# Swapping side chains on a minibinder for a FeoA-like protein

The target is a ferrous iron transporter FeoA-like domain-containing protein from Bacillaceae, or possibly one domain of it: MVLADLKQGEKATIKDLSSLNQLVKTRLMNLGIYLGSEVNVKTKMPLGGPCVVECNGQRIGIRLHEANSIRVEKK

The starting design is an 80-residue minibinder: DAIQQVLNFLEFIIKELEGKEEYKNQYKRAERFYKIIKEISEDEKDKNKYERIKEISEKFWDKFQDKALEVDGMHFLPFQ

A model of the two together, with the target as the first chain:
């Protein structure tokens, strides 16, 4: 499943980031986010808005395009 | 209401970006987007306003940040 499939309050583990462009991947790594990281969906903005997740003690706004490209495993 | 959630989030973003020269372009884009959404939301005759807003929203968020952005401790990922 992808990050965009998660509902608010759900937790998952990141399984694949290979589809993201390099700029996005580099930013995630700088925030301490990598394969195996746990993400918690804090807010899903409706109508094409970003997915706000918490990971490694940080809030991250992930646009829908990237959220559809991040593979996760629901916990 | 989904439209009101979008407007509330945009108000938050706009307020946090106001007066910050490094995000002047993002601020202006967010203001324009807010006005467009508000005008569509107030048209009670528009039966397709949710789909119209969704399409405009996706285009806005695709181009909202061309560099790393932090708003009230929230990190928005760069898109270019």
């Amino acid at each position: 499943m992808v990050l965009a499939d998660l509902k608010q309050g759900e937790k998952a583990t990141i399984k694949d980031l290979s589809s993201l462009n390099q700029l996005v991947k580099t930013r995630l790594m700088n925030l301490g986010i990598y394969l195996g990281s746990e993400v918690n969906v804090k807010t899903k903005m409706p109508l094409g808005g970003p997915c706000v997740v918490e990971c490694n003690g940080q809030r991250i706004g992930i646009r829908l395009h990237e959220a559809n490209s991040i593979r996760v495993e629901k916990k | 209401d989904a439209i009101q959630q979008v407007l509330n989030f945009l108000e938050f973003i706009i307020k946090e970006l106001e007066g910050k020269e490094e995000y002047k372009n993002q601020y202006k884009r967010a203001e324009r987007f807010y006005k467009i959404i508000k005008e569509i939301s107030e048209d009670e005759k528009d039966k397709n306003k949710y789909e119209r807003i969704k399409e405009i929203s996706e285009k806005f968020w695709d181009k909202f940040q061309d560099k790393a952005l932090e708003v009230d401790g929230m990190h928005f990922l760069p898109f270019q």

The target site includes a loop at P46, L47 and G48, strand residues such as M45, P50, V52 and R59 to G61, and a helical patch bearing R27, L28 and L31. Target R63 follows the strand. Binder helices 1 and 3 meet the loop, while binder strand 2 and its flanking loops meet the target's strands and helical patch.

All structures and outcomes here are computed predictions, with no measured affinities behind them. Each candidate adds binder swaps to the working design, the best so far, and only improvements are carried forward.

## Candidate 1

Problem: Do Y50R, D72L and F79Y compromise binding relative to the working design?

Solution: Yes, they are predicted to compromise it. In the binder's loops, L72 loses aspartate's salt bridge and backbone hydrogen bond with target R59, and Y79 only grazes target R63. R50 still rests against target L47. The loop losses may outweigh new bonds elsewhere to target R27 and R63.

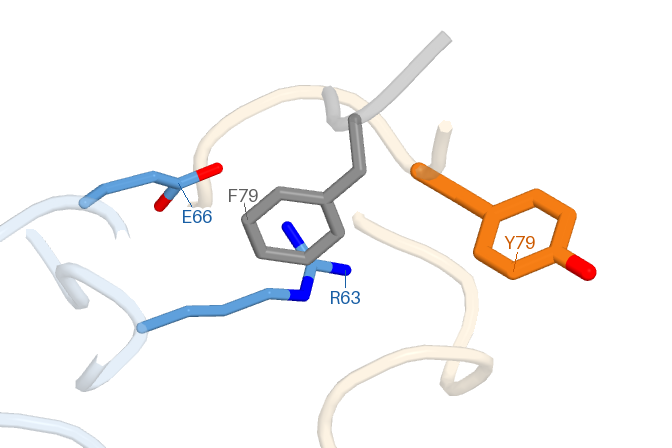
F79Y beside target R63 and E66, with the old side chain gray, the new one orange and target residues blue. Each close-up shows one of several predicted models, with close polar atoms joined by dashes; the text counts only contacts that most of the models share.

## Candidate 2

Problem: Do V6L, F76W and L77V favour binding or disfavour it?

Solution: They disfavour it in the prediction. Binder loop residue L77 lies against target R27, L28 and I60, whereas the shorter valine hardly reaches the surface. L6 loses target P46, and binder D72 releases target R59. Lost packing may outweigh the contact W76 adds with target P50.

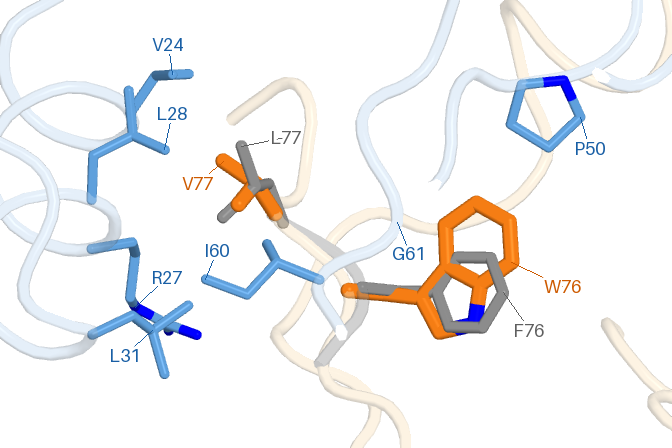
L77V and F76W with target R27, L28, P50, I60 and G61.

## Candidate 3

Problem: How does the Q65F, F79T variant bind compared with the working design?

Solution: It is expected to bind about as well. In the binder's loops, F65 spreads across target P50 and G61 to R63, while T79 keeps phenylalanine's partners. Binder D62 and H75 lose hydrogen bonds, possibly cancelling the gain. Neither swap is kept.

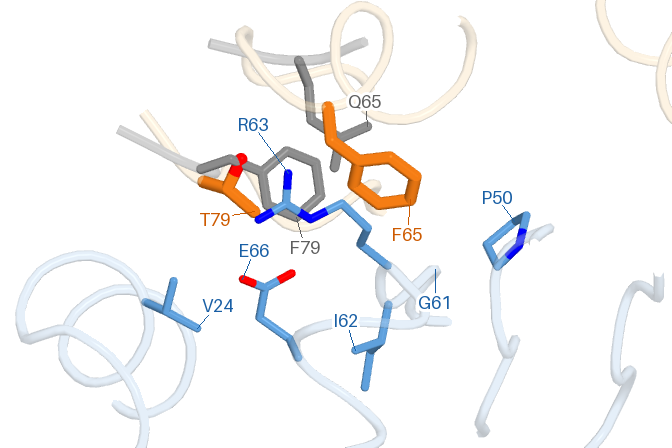
F79T and Q65F with target P50, G61, I62, R63 and E66.

## Candidate 4

Problem: Do Q5T and M74G compromise binding?

Solution: Yes, modelled binding weakens. M74, in binder strand 2, covers target V52 and R59, and glycine has no side chain to replace it. That seems the likelier cause, since T5 in helix 1 still meets target P46.

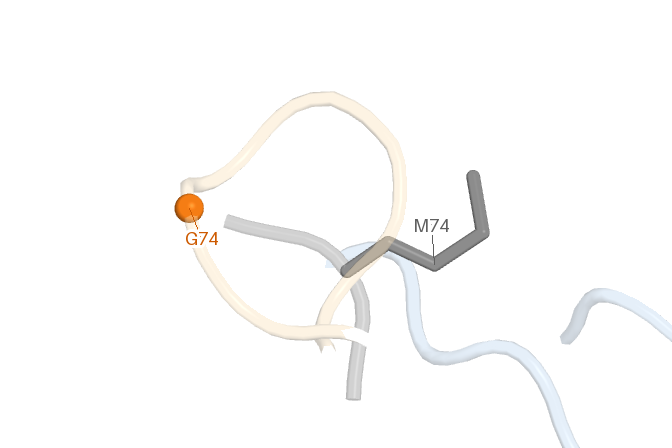
M74G, with the old binder laid onto the new pose.

## Candidate 5

Problem: Do I53F, K54Q and D62S favour binding or disfavour it?

Solution: They strongly disfavour predicted binding. In binder helix 3, I53 and K54 originally flank target L47, and D62 pairs with positively charged target R63. Crowding or lost charge pairing could matter, but the variant has no reliable bound structure to inspect.

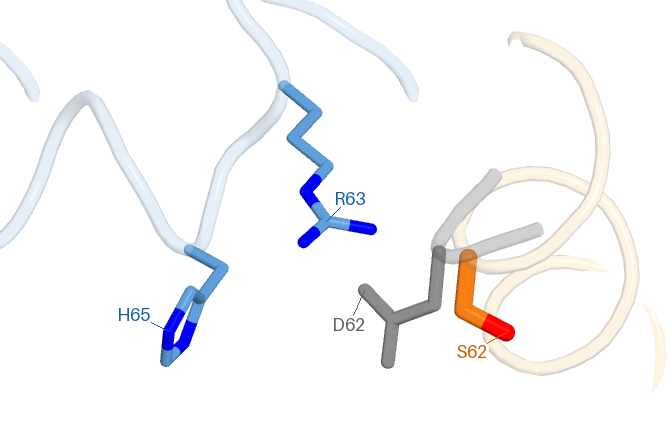
D62S with target R63 and H65.

## Candidate 6

Problem: How does the K54F, H75M variant compare with the working design?

Solution: It is predicted to bind more weakly. H75 joins binder strand 2 to target R59 and G61 through backbone hydrogen bonds, and also contacts target R27 and L31. M75 only brushes the surface. Losing this strand pairing probably costs more than F54 gains by reaching target G48.

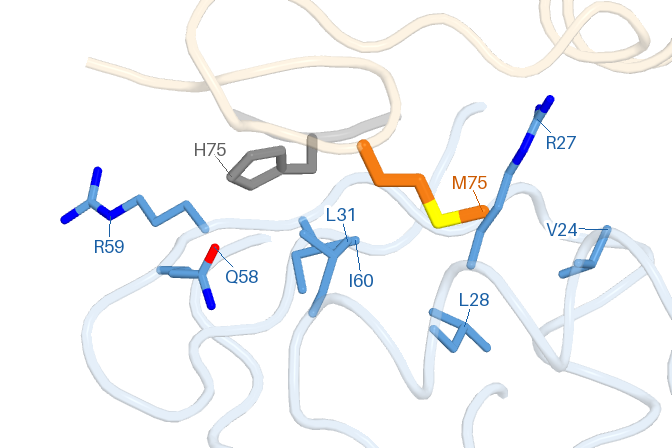
H75M with target R27, L31, Q58, R59 and I60.

## Candidate 7

Problem: Do D62I, D72G and L77Q compromise binding?

Solution: Yes, computed binding suffers. Removing the binder's aspartates ends the salt bridges to target R63 and R59, while polar Q77 leaves hydrophobic target L28 and I60. Any of these losses could contribute.

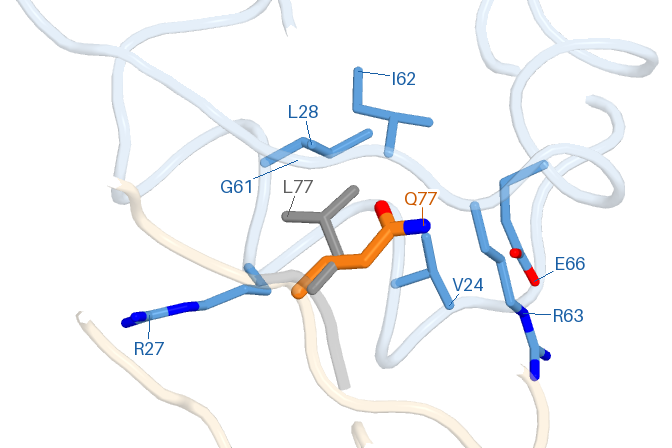
L77Q with target R27, L28, R63 and E66.

## Candidate 8

Problem: Do Q5A and S57R favour binding or disfavour it?

Solution: They are predicted to disfavour it greatly. Binder Q5 originally touches target P46, and small S57 in helix 3 hydrogen-bonds to the backbone of target L47. Arginine may not fit there, though the new complex is too uncertain to tell.

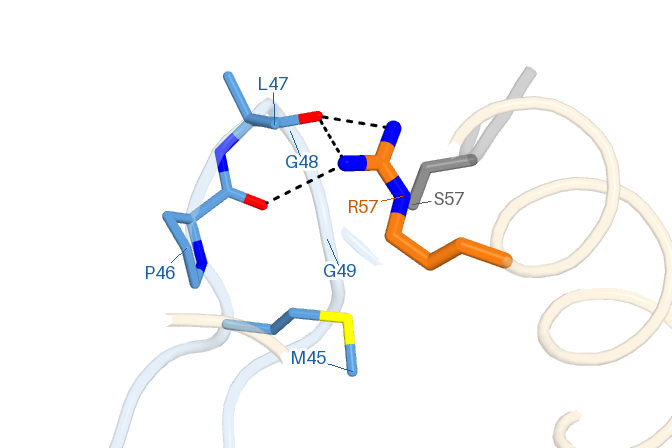
S57R beside target M45 to G49.

## Candidate 9

Problem: How does the A2Y, D62G, F76A variant bind by comparison?

Solution: Far more weakly, the prediction says, and its placement is unresolved. The swaps enlarge binder A2 beside target P46 and L47, remove the charge facing target R63, and strip a ring from beside target G61. Their effects cannot be separated.

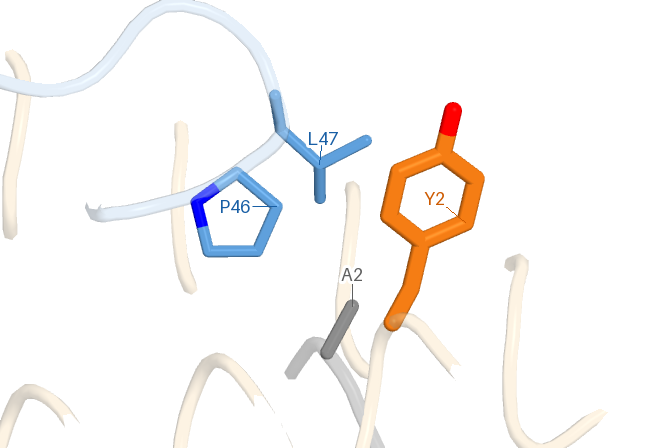
A2Y with target P46 and L47.

## Candidate 10

Problem: Do Q65F and L77I compromise binding?

Solution: No, they are a predicted improvement, and both enter the working design. In the binder's loops, F65 rests on target P50, while I77 keeps target L28 and gains a backbone hydrogen bond with target G61. Isoleucine's branching may suit this extended backbone. Q65F brings no net gain alongside F79T in candidate 3, which hints at L77I without isolating it. The improvement comes despite binder D72 losing its salt bridge.

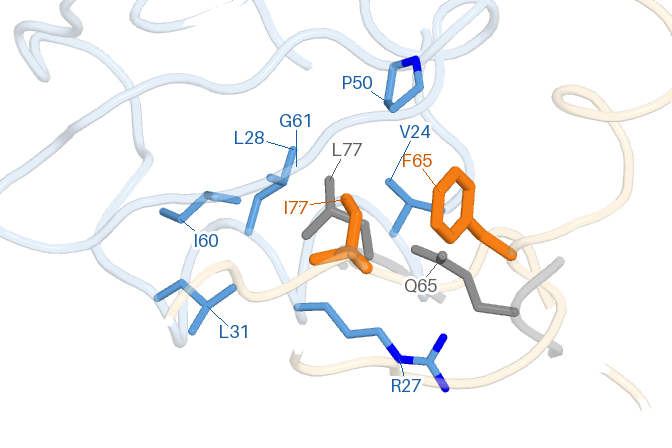
L77I and Q65F with target L28, P50, I60 and G61.

## Candidate 11

Problem: Do P78A and F79S favour binding or disfavour it?

Solution: They disfavour it in the model. In the binder's tail, A78 keeps a backbone hydrogen bond to target R27, and S79 hydrogen-bonds to target R63, but packing against both arginines disappears. Polar contacts apparently do not make up for it.

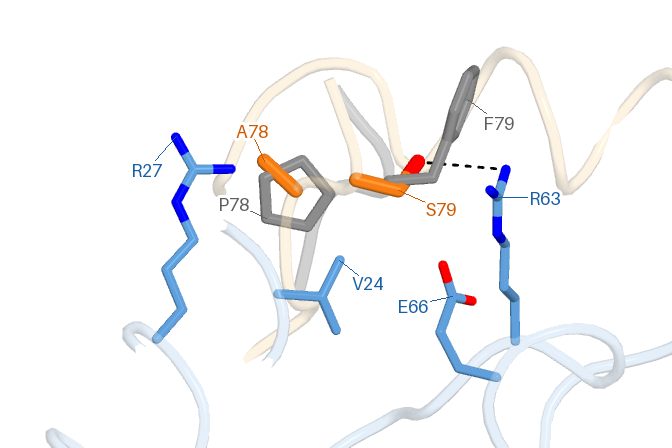
F79S and P78A with target V24, R27, R63 and E66.

## Candidate 12

Problem: How does the V6R, K54L variant bind compared with the working design?

Solution: It is expected to bind far more weakly. V6, in binder helix 1, nestles against target M45, P46 and L47, and binder K54 also meets that leucine. A long, charged arginine plausibly suits this nonpolar patch poorly, but no dependable complex emerges to confirm it.

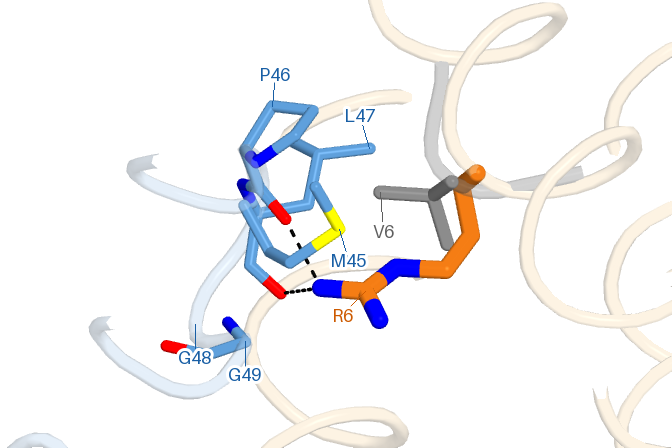
V6R with target M45, P46 and L47.

## Candidate 13

Problem: Do I3R and G73A compromise binding?

Solution: Yes, severely, according to the prediction. Binder I3 in helix 1 and G73 in a loop only skim target L47 and R59, respectively, and the variant cannot be placed reliably. These faint contacts do not explain the drop.

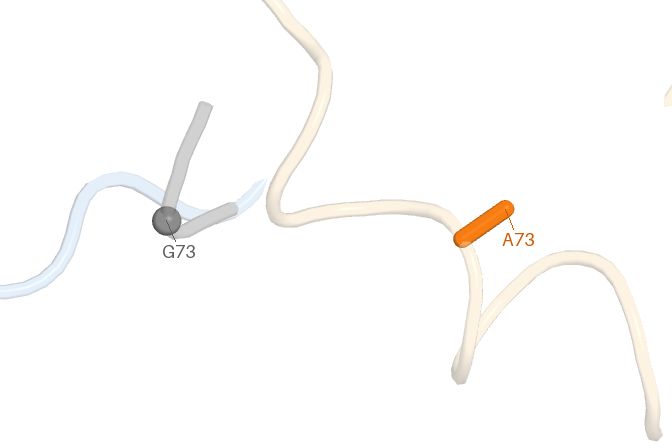
G73A, with the old binder superimposed on the new pose.

## Candidate 14

Problem: Do Y50M, S57L and F65Y favour binding or disfavour it?

Solution: They heavily disfavour computed binding, leaving no trustworthy complex. Beforehand, binder Y50 and S57 hold target L47, and F65 meets target P50. As in candidate 8, a bulky residue replaces the hydrogen-bonding serine, suggesting limited room, although neither candidate changes it alone.

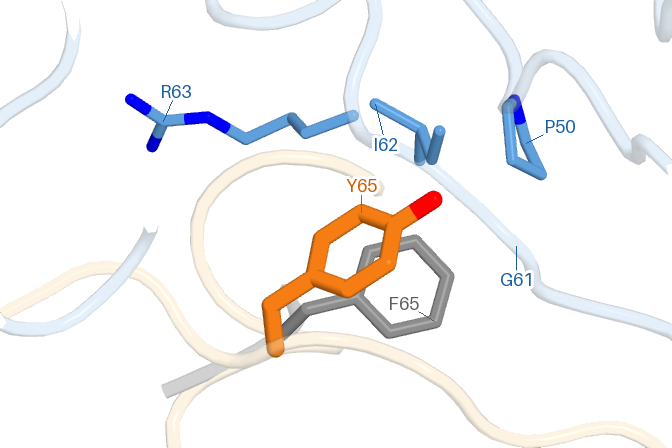
F65Y with target P50, G61, I62 and R63.

## Candidate 15

Problem: How does the F65P, M74L, F79T variant compare with the working design?

Solution: It is predicted to bind more tightly, and all three swaps are kept. L74 in binder strand 2 retains target V52 and R59 and adds target I60, while binder I53 and E58 regain the target loop. P65 and T79 make only glancing contacts. Better hydrophobic fit at the strand is plausible, but the credit belongs to the set.

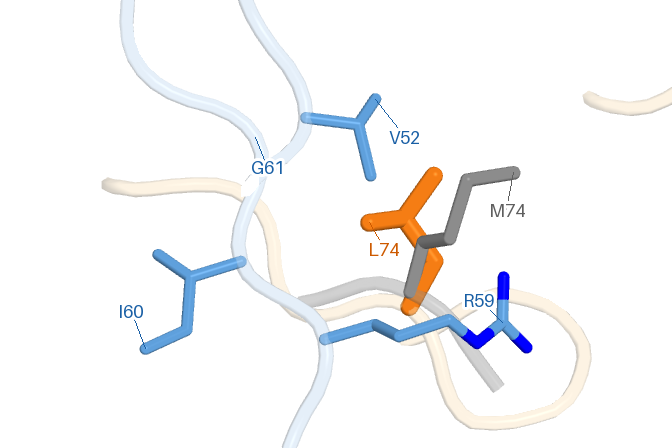
M74L with target V52, R59, I60 and G61.

## Candidate 16

Problem: Do Q5M and A68D compromise binding?

Solution: No, predicted binding roughly matches the working design, which stays unchanged. Binder loop residue D68 gains a salt bridge to target R27, but M5 loses target M45 and binder W61 loses target G49. These changes may offset each other.

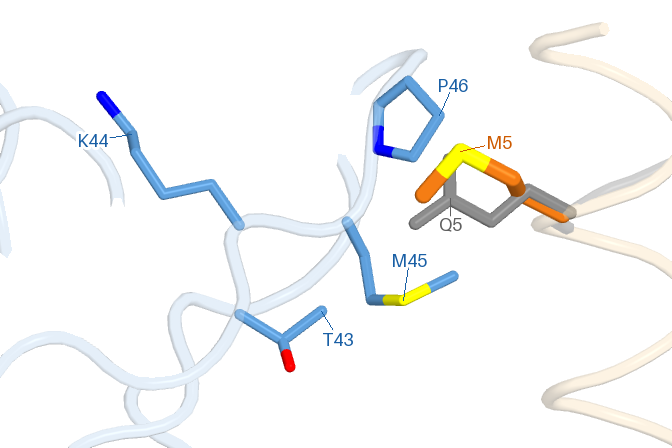
Q5M with target T43, K44, M45 and P46.

## Candidate 17

Problem: Do V6W and H75D favour binding or disfavour it?

Solution: They sharply disfavour modelled binding. Tryptophan in binder helix 1 may crowd target P46 and L47, while aspartate in strand 2 would put a charge near hydrophobic target L31 and could upset strand pairing. Without a credible bound structure, both remain inferences.

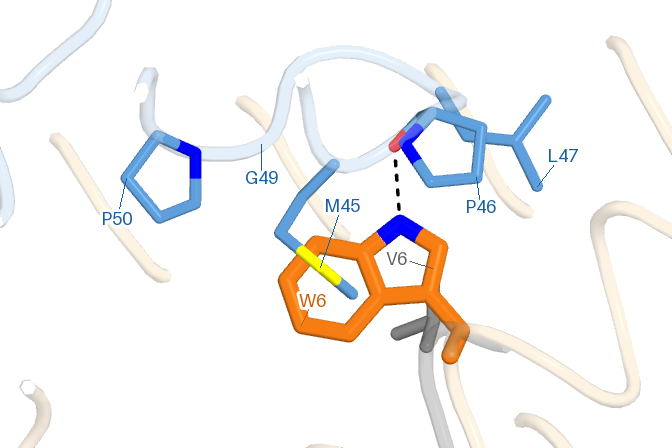
V6W with target M45, P46, L47 and P50.

## What does this target want from a binder?

The best design is candidate 15, predicted to bind far better than the start and differing from it by Q65P, M74L, L77I and F79T: DAIQQVLNFLEFIIKELEGKEEYKNQYKRAERFYKIIKEISEDEKDKNKYERIKEISEKFWDKFPDKALEVDGLHFIPTQ

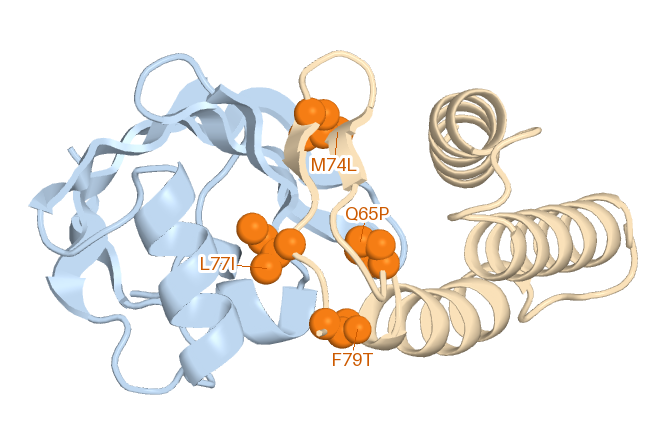
The final complex, with the target pale blue, the binder pale orange and side chains that differ from the start as orange spheres.

The predictions favour a snug, largely nonpolar cradle around target M45 to P50. The binder supplies compact A2 and V6, larger F9, Y50, I53 and W61, and a small hydrogen-bonding S57.

They also favour binder H75 pairing with the backbone of target R59 and G61, flanked by branched hydrophobic L74 and I77, with P78 against target R27. Binder positions 65 and 79 need not be aromatic. Aspartates remain at binder 62 and 72, making hydrogen bonds in the final complex, while an added salt bridge is no guarantee of improvement.

On the binder, the predictions argue against bulky residues at 6 or 57, glycine at 74, replacing H75, and valine or glutamine at 77. Because every candidate combines swaps, these preferences for single positions are inferred.